# Fitting a minibinder to a hemerythrin-like domain

The site on this hemerythrin-like domain-containing protein, from an Ignavibacteriales bacterium, mixes exposed hydrophobic side chains with lysine, arginine and aspartate. A binder must cover the greasy surface without stranding the nearby charges. Here an 80-residue helical minibinder is altered, and each mutant is compared with the running best. All structures and effects on binding are computed, not measured.

Target: MTFIEITESEILNINTIDTQHIKIVELLNKLHDQLGAKFEEESKRLLIELKDTLREHFDTEEDLMKEHKYVNYFSHKLEHDRFFNKVKSYITEVDRGKIKLDLEFLKSAKRWFFNHFTLNDKKCAEFLLSKGVTH

Starting binder: QLYEEFERLEDRFARLLEKLNPISEEDFDKIFRLYERYYEIYQRVMDADDDDDDDEEEDEDFKEMIKILEELAKMLKAAQ

A model of the two together, with the target as the first chain:
């Protein structure tokens, strides 16, 4: 049973962005499979990979929005910055042994991903496609 | 306290952005330049350790972010 499934309704038709969304979902599903694991090393590795993938993905969207002077750039980036900070803080707490990977973080990330997609990414993709950006 | 004031101003900035009407390219460039400066400081603060050696420097970063958020709010309102 898959924790997060991307369907055709979550495809924006901007190849690089779609590829990055798929990878983020795959990482969240791998993290979900690690819940309750006896050893924490794989969970910590996957969290770092998630952070790095999010950084790359947010940079990709933000660079495109900035290049085309998209008016919603600022609100879209603020959403990225707030979430990225939460992920970094969570990883720090896990790395310090203060907390362990838990279902509540993964549920929060899943909710953030779909809300951000619905409220921000769809509009951004429509704008970028109107400017001829397809990859 | 600085952190609480920062959070309040960041929330106000977020609300202003949610209601932002289309702006000129000139206004976009001005706001972008100031936001970019805010983001540099923000990233420095968020990347900092809990090490106490730089507490005074971190306070100055929060004060600068607060000043920039206030200026950004003024620019957003003027651009409407």
């Amino acid at each position: 049973m898959t924790f997060i499934e991307i369907t055709e309704s979550e495809i924006l038709n901007i190849n690089t962005i779609d590829t990055q969304h798929i990878k983020i979902v795959e990482l969240l599903n791998k993290l979900h499979d690690q819940l309750g694991a006896k050893f924490e090393e794989e969970s910590k590795r996957l969290l770092i990979e998630l952070k790095d993938t999010l950084r790359e993905h947010f940079d990709t969207e933000e660079d495109l929005m900035k290049e085309h002077k998209y008016v919603n750039y600022f609100s879209h980036k603020l959403e990225h910055d707030r979430f990225f900070n939460k992920v970094k803080s969570y990883i720090t707490e896990v790395d310090r042994g203060k907390i362990k990977l838990d279902l509540e973080f993964l549920k929060s990330a899943k909710r953030w991903f779909f809300n951000h997609f619905t409220l921000n990414d769809k509009k951004c993709a429509e704008f970028l496609l109107s400017k001829g950006v397809t990859h | 306290q600085l952190y609480e004031e920062f959070e309040r101003l960041e929330d106000r900035f977020a609300r202003l952005l949610e209601k932002l009407n289309p702006i000129s390219e000139e206004d976009f460039d001005k706001i972008f330049r100031l936001y970019e400066r805010y983001y540099e400081i923000y990233q420095r603060v968020m990347d900092a350790d809990d090490d106490d050696d730089d507490d005074e420097e971190e306070d100055e970063d929060f004060k600068e972010m607060i000043k920039i958020l206030e200026e950004l709010a003024k620019m957003l309102k003027a651009a409407q």

Residues belong to the binder unless assigned to the target.

## p.Leu17Thr

Leu17, in helix 1, rests against the target's Phe74 and Ser75. The p.Leu17Thr mutant is predicted to be the stronger binder and becomes the running best.

Threonine keeps the Phe74 contact and hydrogen-bonds to the side chain and backbone of target Ser75. Glu10, Phe13 and Ile23 gain contacts, though Tyr35 loses its hydrogen bond to target Asp81. A shorter, β-branched residue may let the helix settle closer.

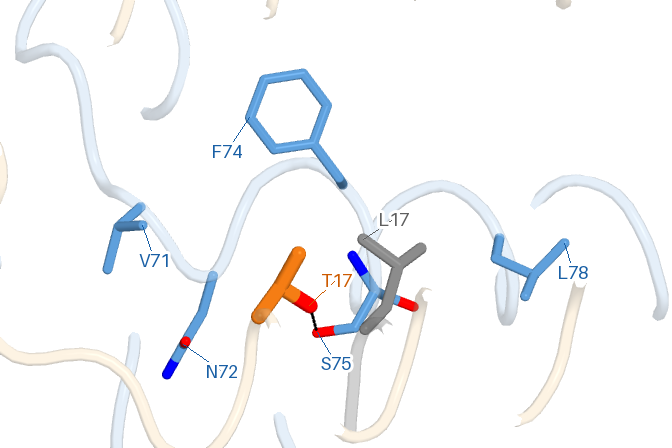
Position 17 in p.Leu17Thr, with the old side chain gray, the new one orange, and target residues including Phe74 and Ser75 blue. In every panel, a dashed line is a polar contact in that particular model; a bond that most other predictions lack is treated as absent in the text.

## p.Ala14Thr

Ala14, in helix 1, grazes the target's Ser75 and Leu78. The p.Ala14Thr replacement reduces predicted affinity and is dropped.

The mutant cannot be placed reliably on the target, so crowding by the larger side chain is only a guess.

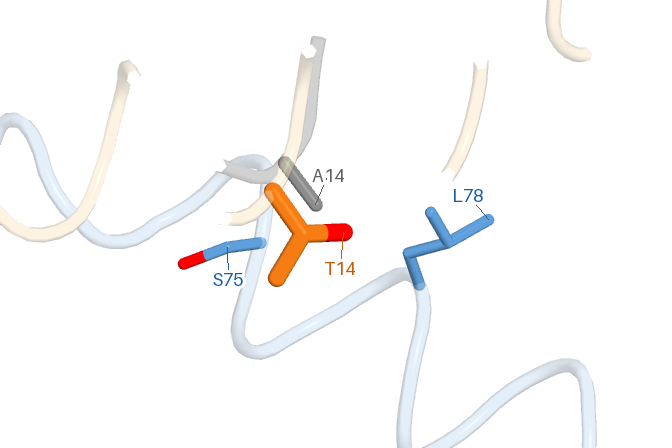
p.Ala14Thr beside target Ser75 and Leu78.

## p.Leu20Val

Leu20 contacts the target's Val71 from a loop. Applied to this binder, p.Leu20Val yields a tighter predicted complex and is carried forward.

Valine touches the same partner, while Thr17 loses its bond to the backbone of target Ser75. These contacts do not explain the gain.

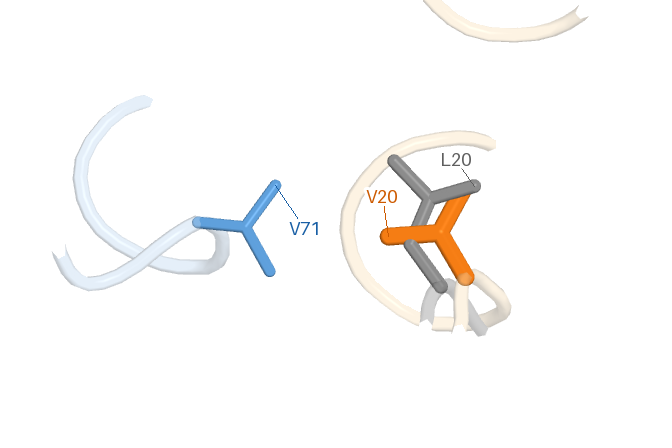
p.Leu20Val beside target Val71.

## p.Asp50Glu

Asp50, in a loop, has no lasting contact with the target. The computed effect of p.Asp50Glu on binding is neutral, and the running best stands.

Glutamate finds no steady partner either, which probably explains the indifference, although Thr17 loses its hydrogen bond to target Ser75.

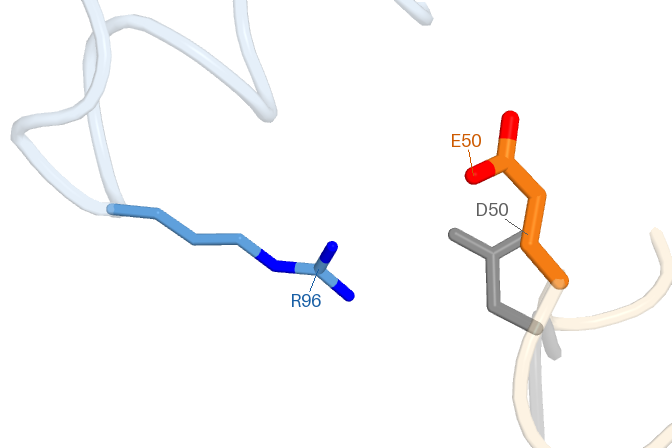
p.Asp50Glu shown with target Arg96.

## p.Glu10Tyr

Glu10, in helix 1, lies against the target's Leu78 and forms a salt bridge with its Arg82. All told, the p.Glu10Tyr mutant is predicted to bind far more weakly and is discarded.

Tyrosine touches both residues and hydrogen-bonds to the Leu78 backbone. Thr17 regains its backbone bond to target Ser75, while Ala14 loses contact there. The new contacts apparently cannot replace the charge pairing.

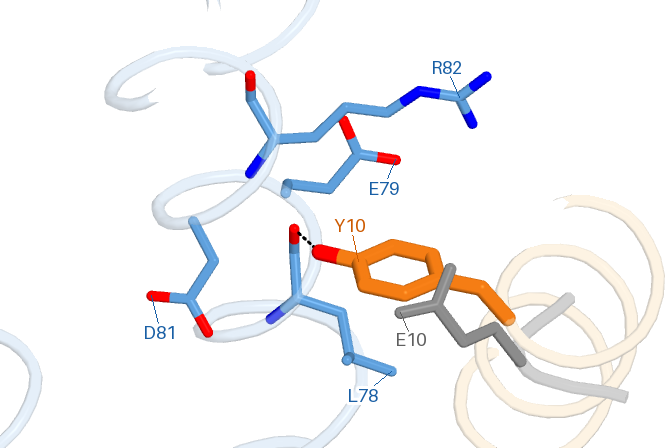
p.Glu10Tyr among target Leu78, Glu79, Asp81 and Arg82.

## p.Asp47Asn

Asp47, in helix 2, forms a salt bridge with the target's Lys88. Grafting p.Asp47Asn onto the running best leaves its predicted grip about the same, so it is not adopted.

Asparagine only brushes the lysine, and Tyr39 loses some contact with target Asp81. This bridge, at the edge of the site, may be too exposed to water to contribute much.

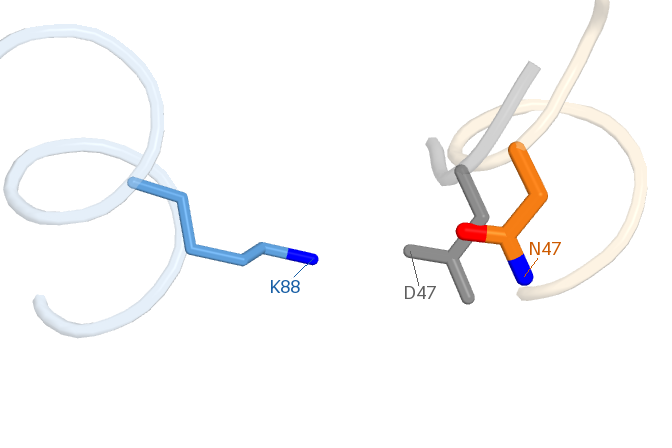
p.Asp47Asn beside target Lys88.

## p.Asp11Gln

Asp11, in helix 1, also pairs with the target's Arg82. Built from the running best, the p.Asp11Gln mutant is predicted to be much the weaker binder and is set aside.

Uncharged glutamine hardly reaches the arginine. Thr17 loses its bond to target Ser75, and Tyr42 lets go of target Asp81 and Asn85. The Arg82 bridge may therefore help position the wider interface.

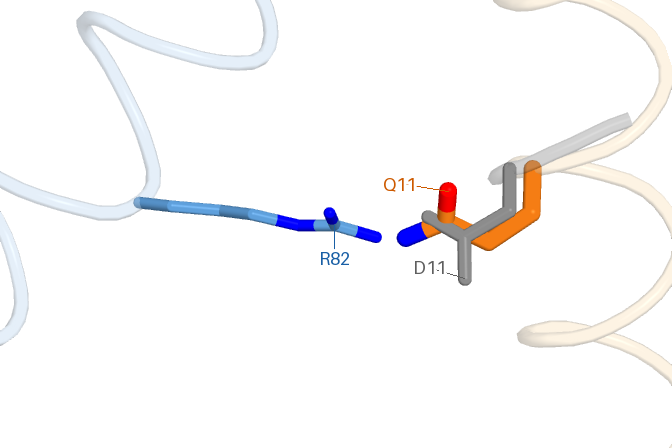
p.Asp11Gln beside target Arg82.

## p.Tyr39Met

Tyr39, in helix 2, lies against the target's Lys77 and Asp81 and hydrogen-bonds to both. The p.Tyr39Met replacement sharply reduces predicted affinity and is not kept.

Methionine retains only a nonpolar contact with the lysine, probably leaving these charges without a polar partner.

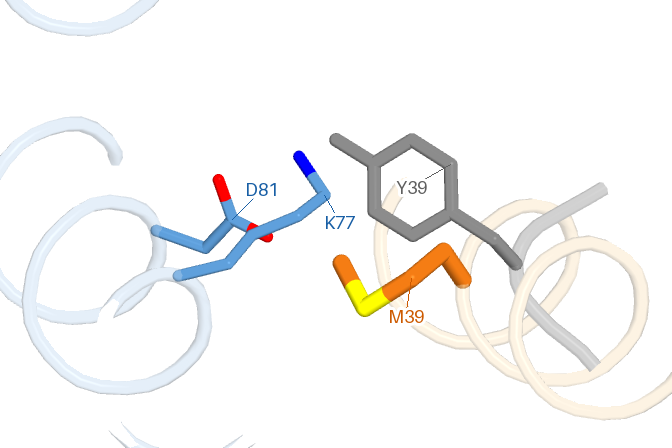
p.Tyr39Met facing target Lys77 and Asp81.

## p.Leu76Glu

Leu76, in helix 3, makes marginal contact with the target's Val71. Applying p.Leu76Glu yields a far looser binder in the prediction, and leucine stays.

No trustworthy pose emerges, so the cause is uncertain. A charge here might disturb the binder's own hydrophobic packing.

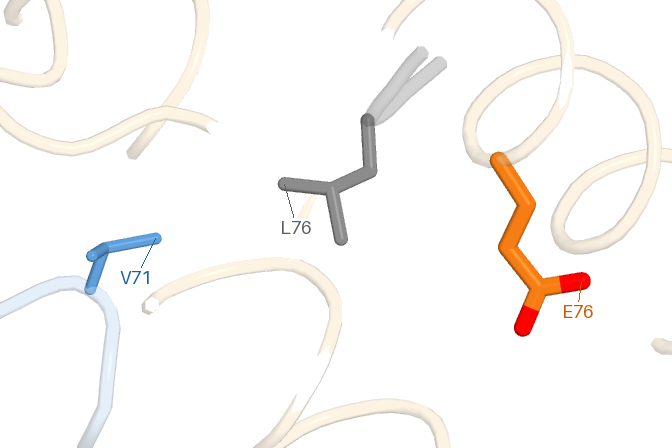
p.Leu76Glu laid onto the earlier design's pose, near target Val71.

## p.Phe32Met

Phe32, in helix 2, sits against the target's Lys66, Tyr73 and Phe74. The computed effect of p.Phe32Met is favorable for binding, making this the running best.

Methionine keeps those partners, and Glu36 gains a salt bridge to target Lys66. Thr17, Val20 and Phe28 lose interactions with target Ser75, Val71 and Tyr70, respectively. A flexible chain may fit here more easily than a rigid ring.

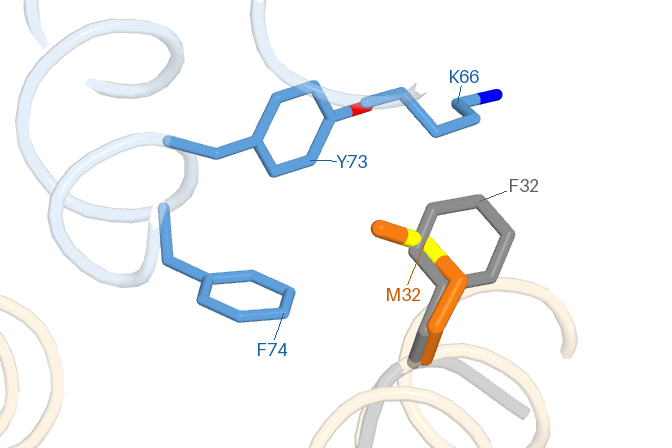
p.Phe32Met among target Lys66, Tyr73 and Phe74.

## p.Glu18Asp, p.Tyr39Asp and p.Asp50Glu

Glu18, in helix 1, touches the target's Ser75, Tyr39 bonds to its Lys77 and Asp81, and Asp50 has no steady partner. All told, the mutant combining p.Glu18Asp, p.Tyr39Asp and p.Asp50Glu is expected to bind more strongly, and all three replacements are retained.

Asp18 hydrogen-bonds to target Ser75, and Glu50 skims target Arg96. Asp39 forms a salt bridge with target Lys77, despite the like charge of target Asp81 nearby. Tyr35 also gains a hydrogen bond to that lysine, and Phe28 recovers target Tyr70. No single replacement can take the credit, though p.Asp50Glu alone was neutral earlier.

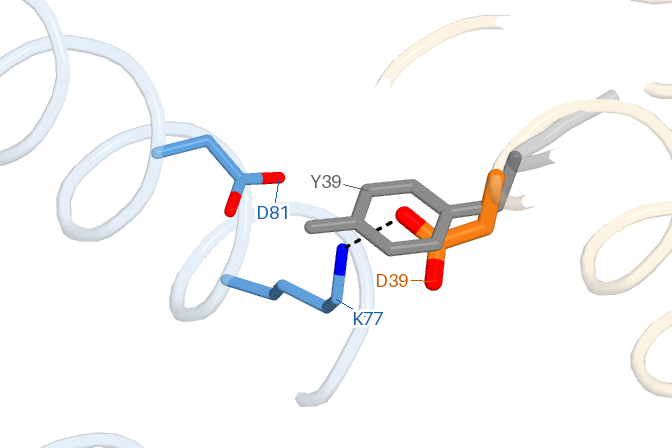
p.Tyr39Asp facing target Lys77 and Asp81.

## p.Glu10Tyr in the new background

Glu10 still touches the target's Leu78 and pairs with its Arg82. Grafting p.Glu10Tyr onto this running best loosens its predicted grip, and glutamate stays.

Tyrosine makes the same contacts as before. Phe13 and Val20 gain packing, while Tyr35 loses its hydrogen bond to target Lys77. The penalty is smaller this time, but again points to the missing salt bridge.

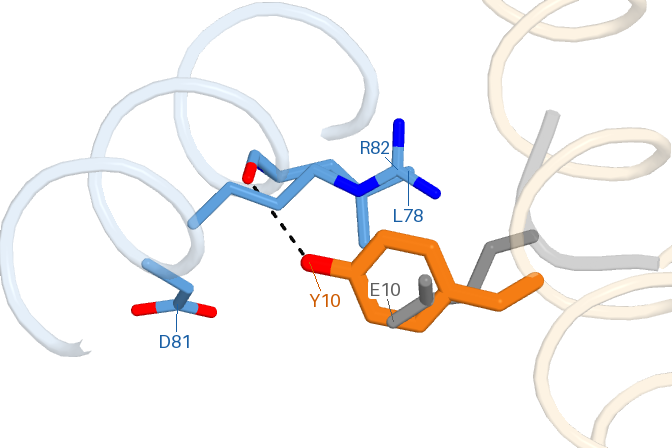
p.Glu10Tyr among target Leu78, Asp81 and Arg82.

## p.Phe13Trp, p.Asp39Leu and p.Tyr42Ser

Phe13, in helix 1, meets the target's Phe74. In helix 2, Asp39 pairs with target Lys77, while Tyr42 touches target Asp81 and hydrogen-bonds to target Asn85. The mutant carrying p.Phe13Trp, p.Asp39Leu and p.Tyr42Ser is predicted to be a far weaker binder and is dropped.

Trp13 keeps its partner, Leu39 merely leans on the lysine, and Ser42 makes no lasting contact. Tyr35 and Asp47 lose target Lys77 and Lys88, respectively. Losing polar interactions along helix 2 is a plausible cause, but blame cannot be apportioned.

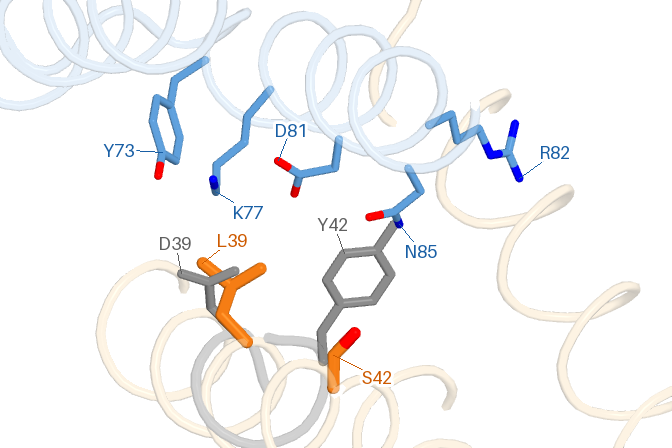
p.Asp39Leu and p.Tyr42Ser with target Tyr73, Lys77, Asp81, Arg82 and Asn85.

## p.Glu7Tyr

Glu7, in helix 1, only just reaches the target's Arg82. The p.Glu7Tyr replacement is about neutral for predicted affinity and is not adopted.

Tyrosine is equally peripheral, so there is probably little to gain or lose.

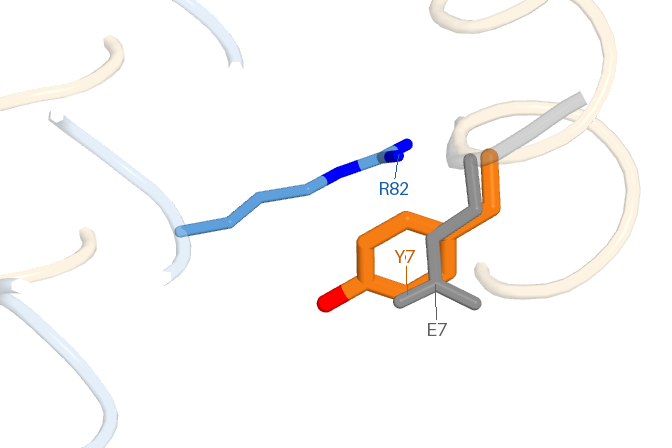
p.Glu7Tyr near target Arg82.

## p.Glu25Pro

Glu25, early in helix 2, rests against the target's Lys69. Applying p.Glu25Pro yields a binder computed to be equivalent to the running best, which stands.

Proline preserves the contact, and is often tolerated near the start of a helix.

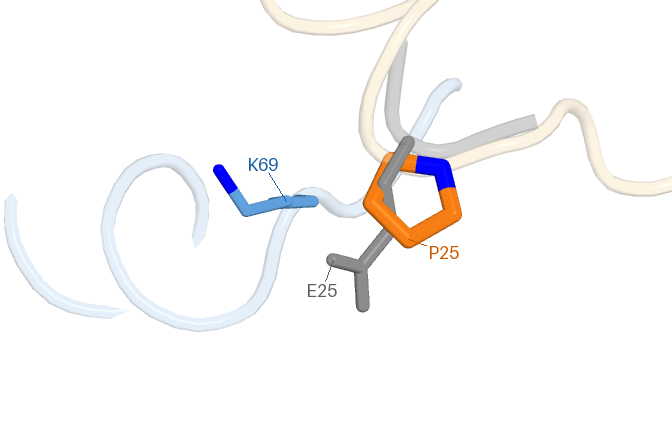
p.Glu25Pro beside target Lys69.

## p.Thr17Val

Thr17 now touches just the target's Phe74, having lost its hydrogen bonds. The computed effect of p.Thr17Val is favorable for binding, and the replacement is kept.

Valine nestles against target Asn72, Phe74 and Ser75, and Val20 regains target Val71. It has threonine's shape with a methyl in place of the hydroxyl, suggesting that compact fit matters more here than hydrogen bonding.

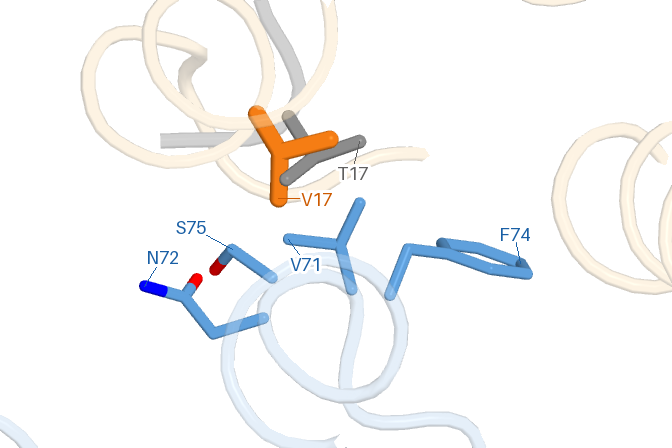
p.Thr17Val among target Val71, Asn72, Phe74 and Ser75.

## p.Val17Asp

Val17 fits against the target's Asn72, Phe74 and Ser75. All told, the p.Val17Asp mutant is predicted to bind far more weakly, so valine remains.

Asp17 hydrogen-bonds to target Asn72 and Ser75 but abandons target Phe74. Asp18 loses its bond to that serine, and Phe28 trades target Val71 for Tyr73. Stripping water from a carboxylate beside a hydrophobic patch probably costs more than the new bonds repay.

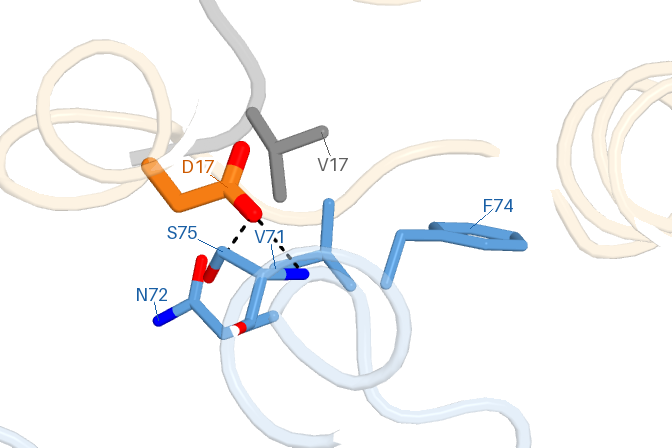
p.Val17Asp among target Val71, Asn72, Phe74 and Ser75.

## What the target wants

The best design overall carries p.Leu17Val, p.Glu18Asp, p.Leu20Val, p.Phe32Met, p.Tyr39Asp and p.Asp50Glu. It is predicted to bind far better than the starting binder, with a confidently modelled interface.

Final binder: QLYEEFERLEDRFARLVDKVNPISEEDFDKIMRLYERYDEIYQRVMDADEDDDDDEEEDEDFKEMIKILEELAKMLKAAQ

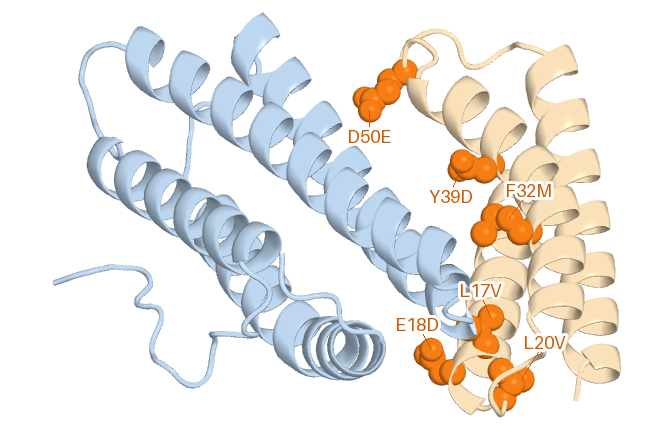
The final complex, with the target pale blue, the binder pale orange, and side chains that differ from the start as orange spheres.

The predictions favor a hydrophobic cover for the target's Phe74, supplied by Phe13, Val17, Phe28, Ile31, Met32 and Tyr35, with Val20 and Ile23 against target Val71. They prefer compact valine at 17 and 20 and flexible methionine at 32.

Around this cover, they favor acids at 10 and 11 for target Arg82, and a side chain at 39 that can hydrogen-bond or pair with target Lys77. Asp18 and Tyr42 bond to target Ser75 and Asn85, though neither was changed alone. Positions 7, 25, 47 and 50 tolerate the replacements tried.

The predictions argue against removing either acid that pairs with target Arg82, enlarging Ala14, making position 39 nonpolar, or placing a negative charge at 17 or 76.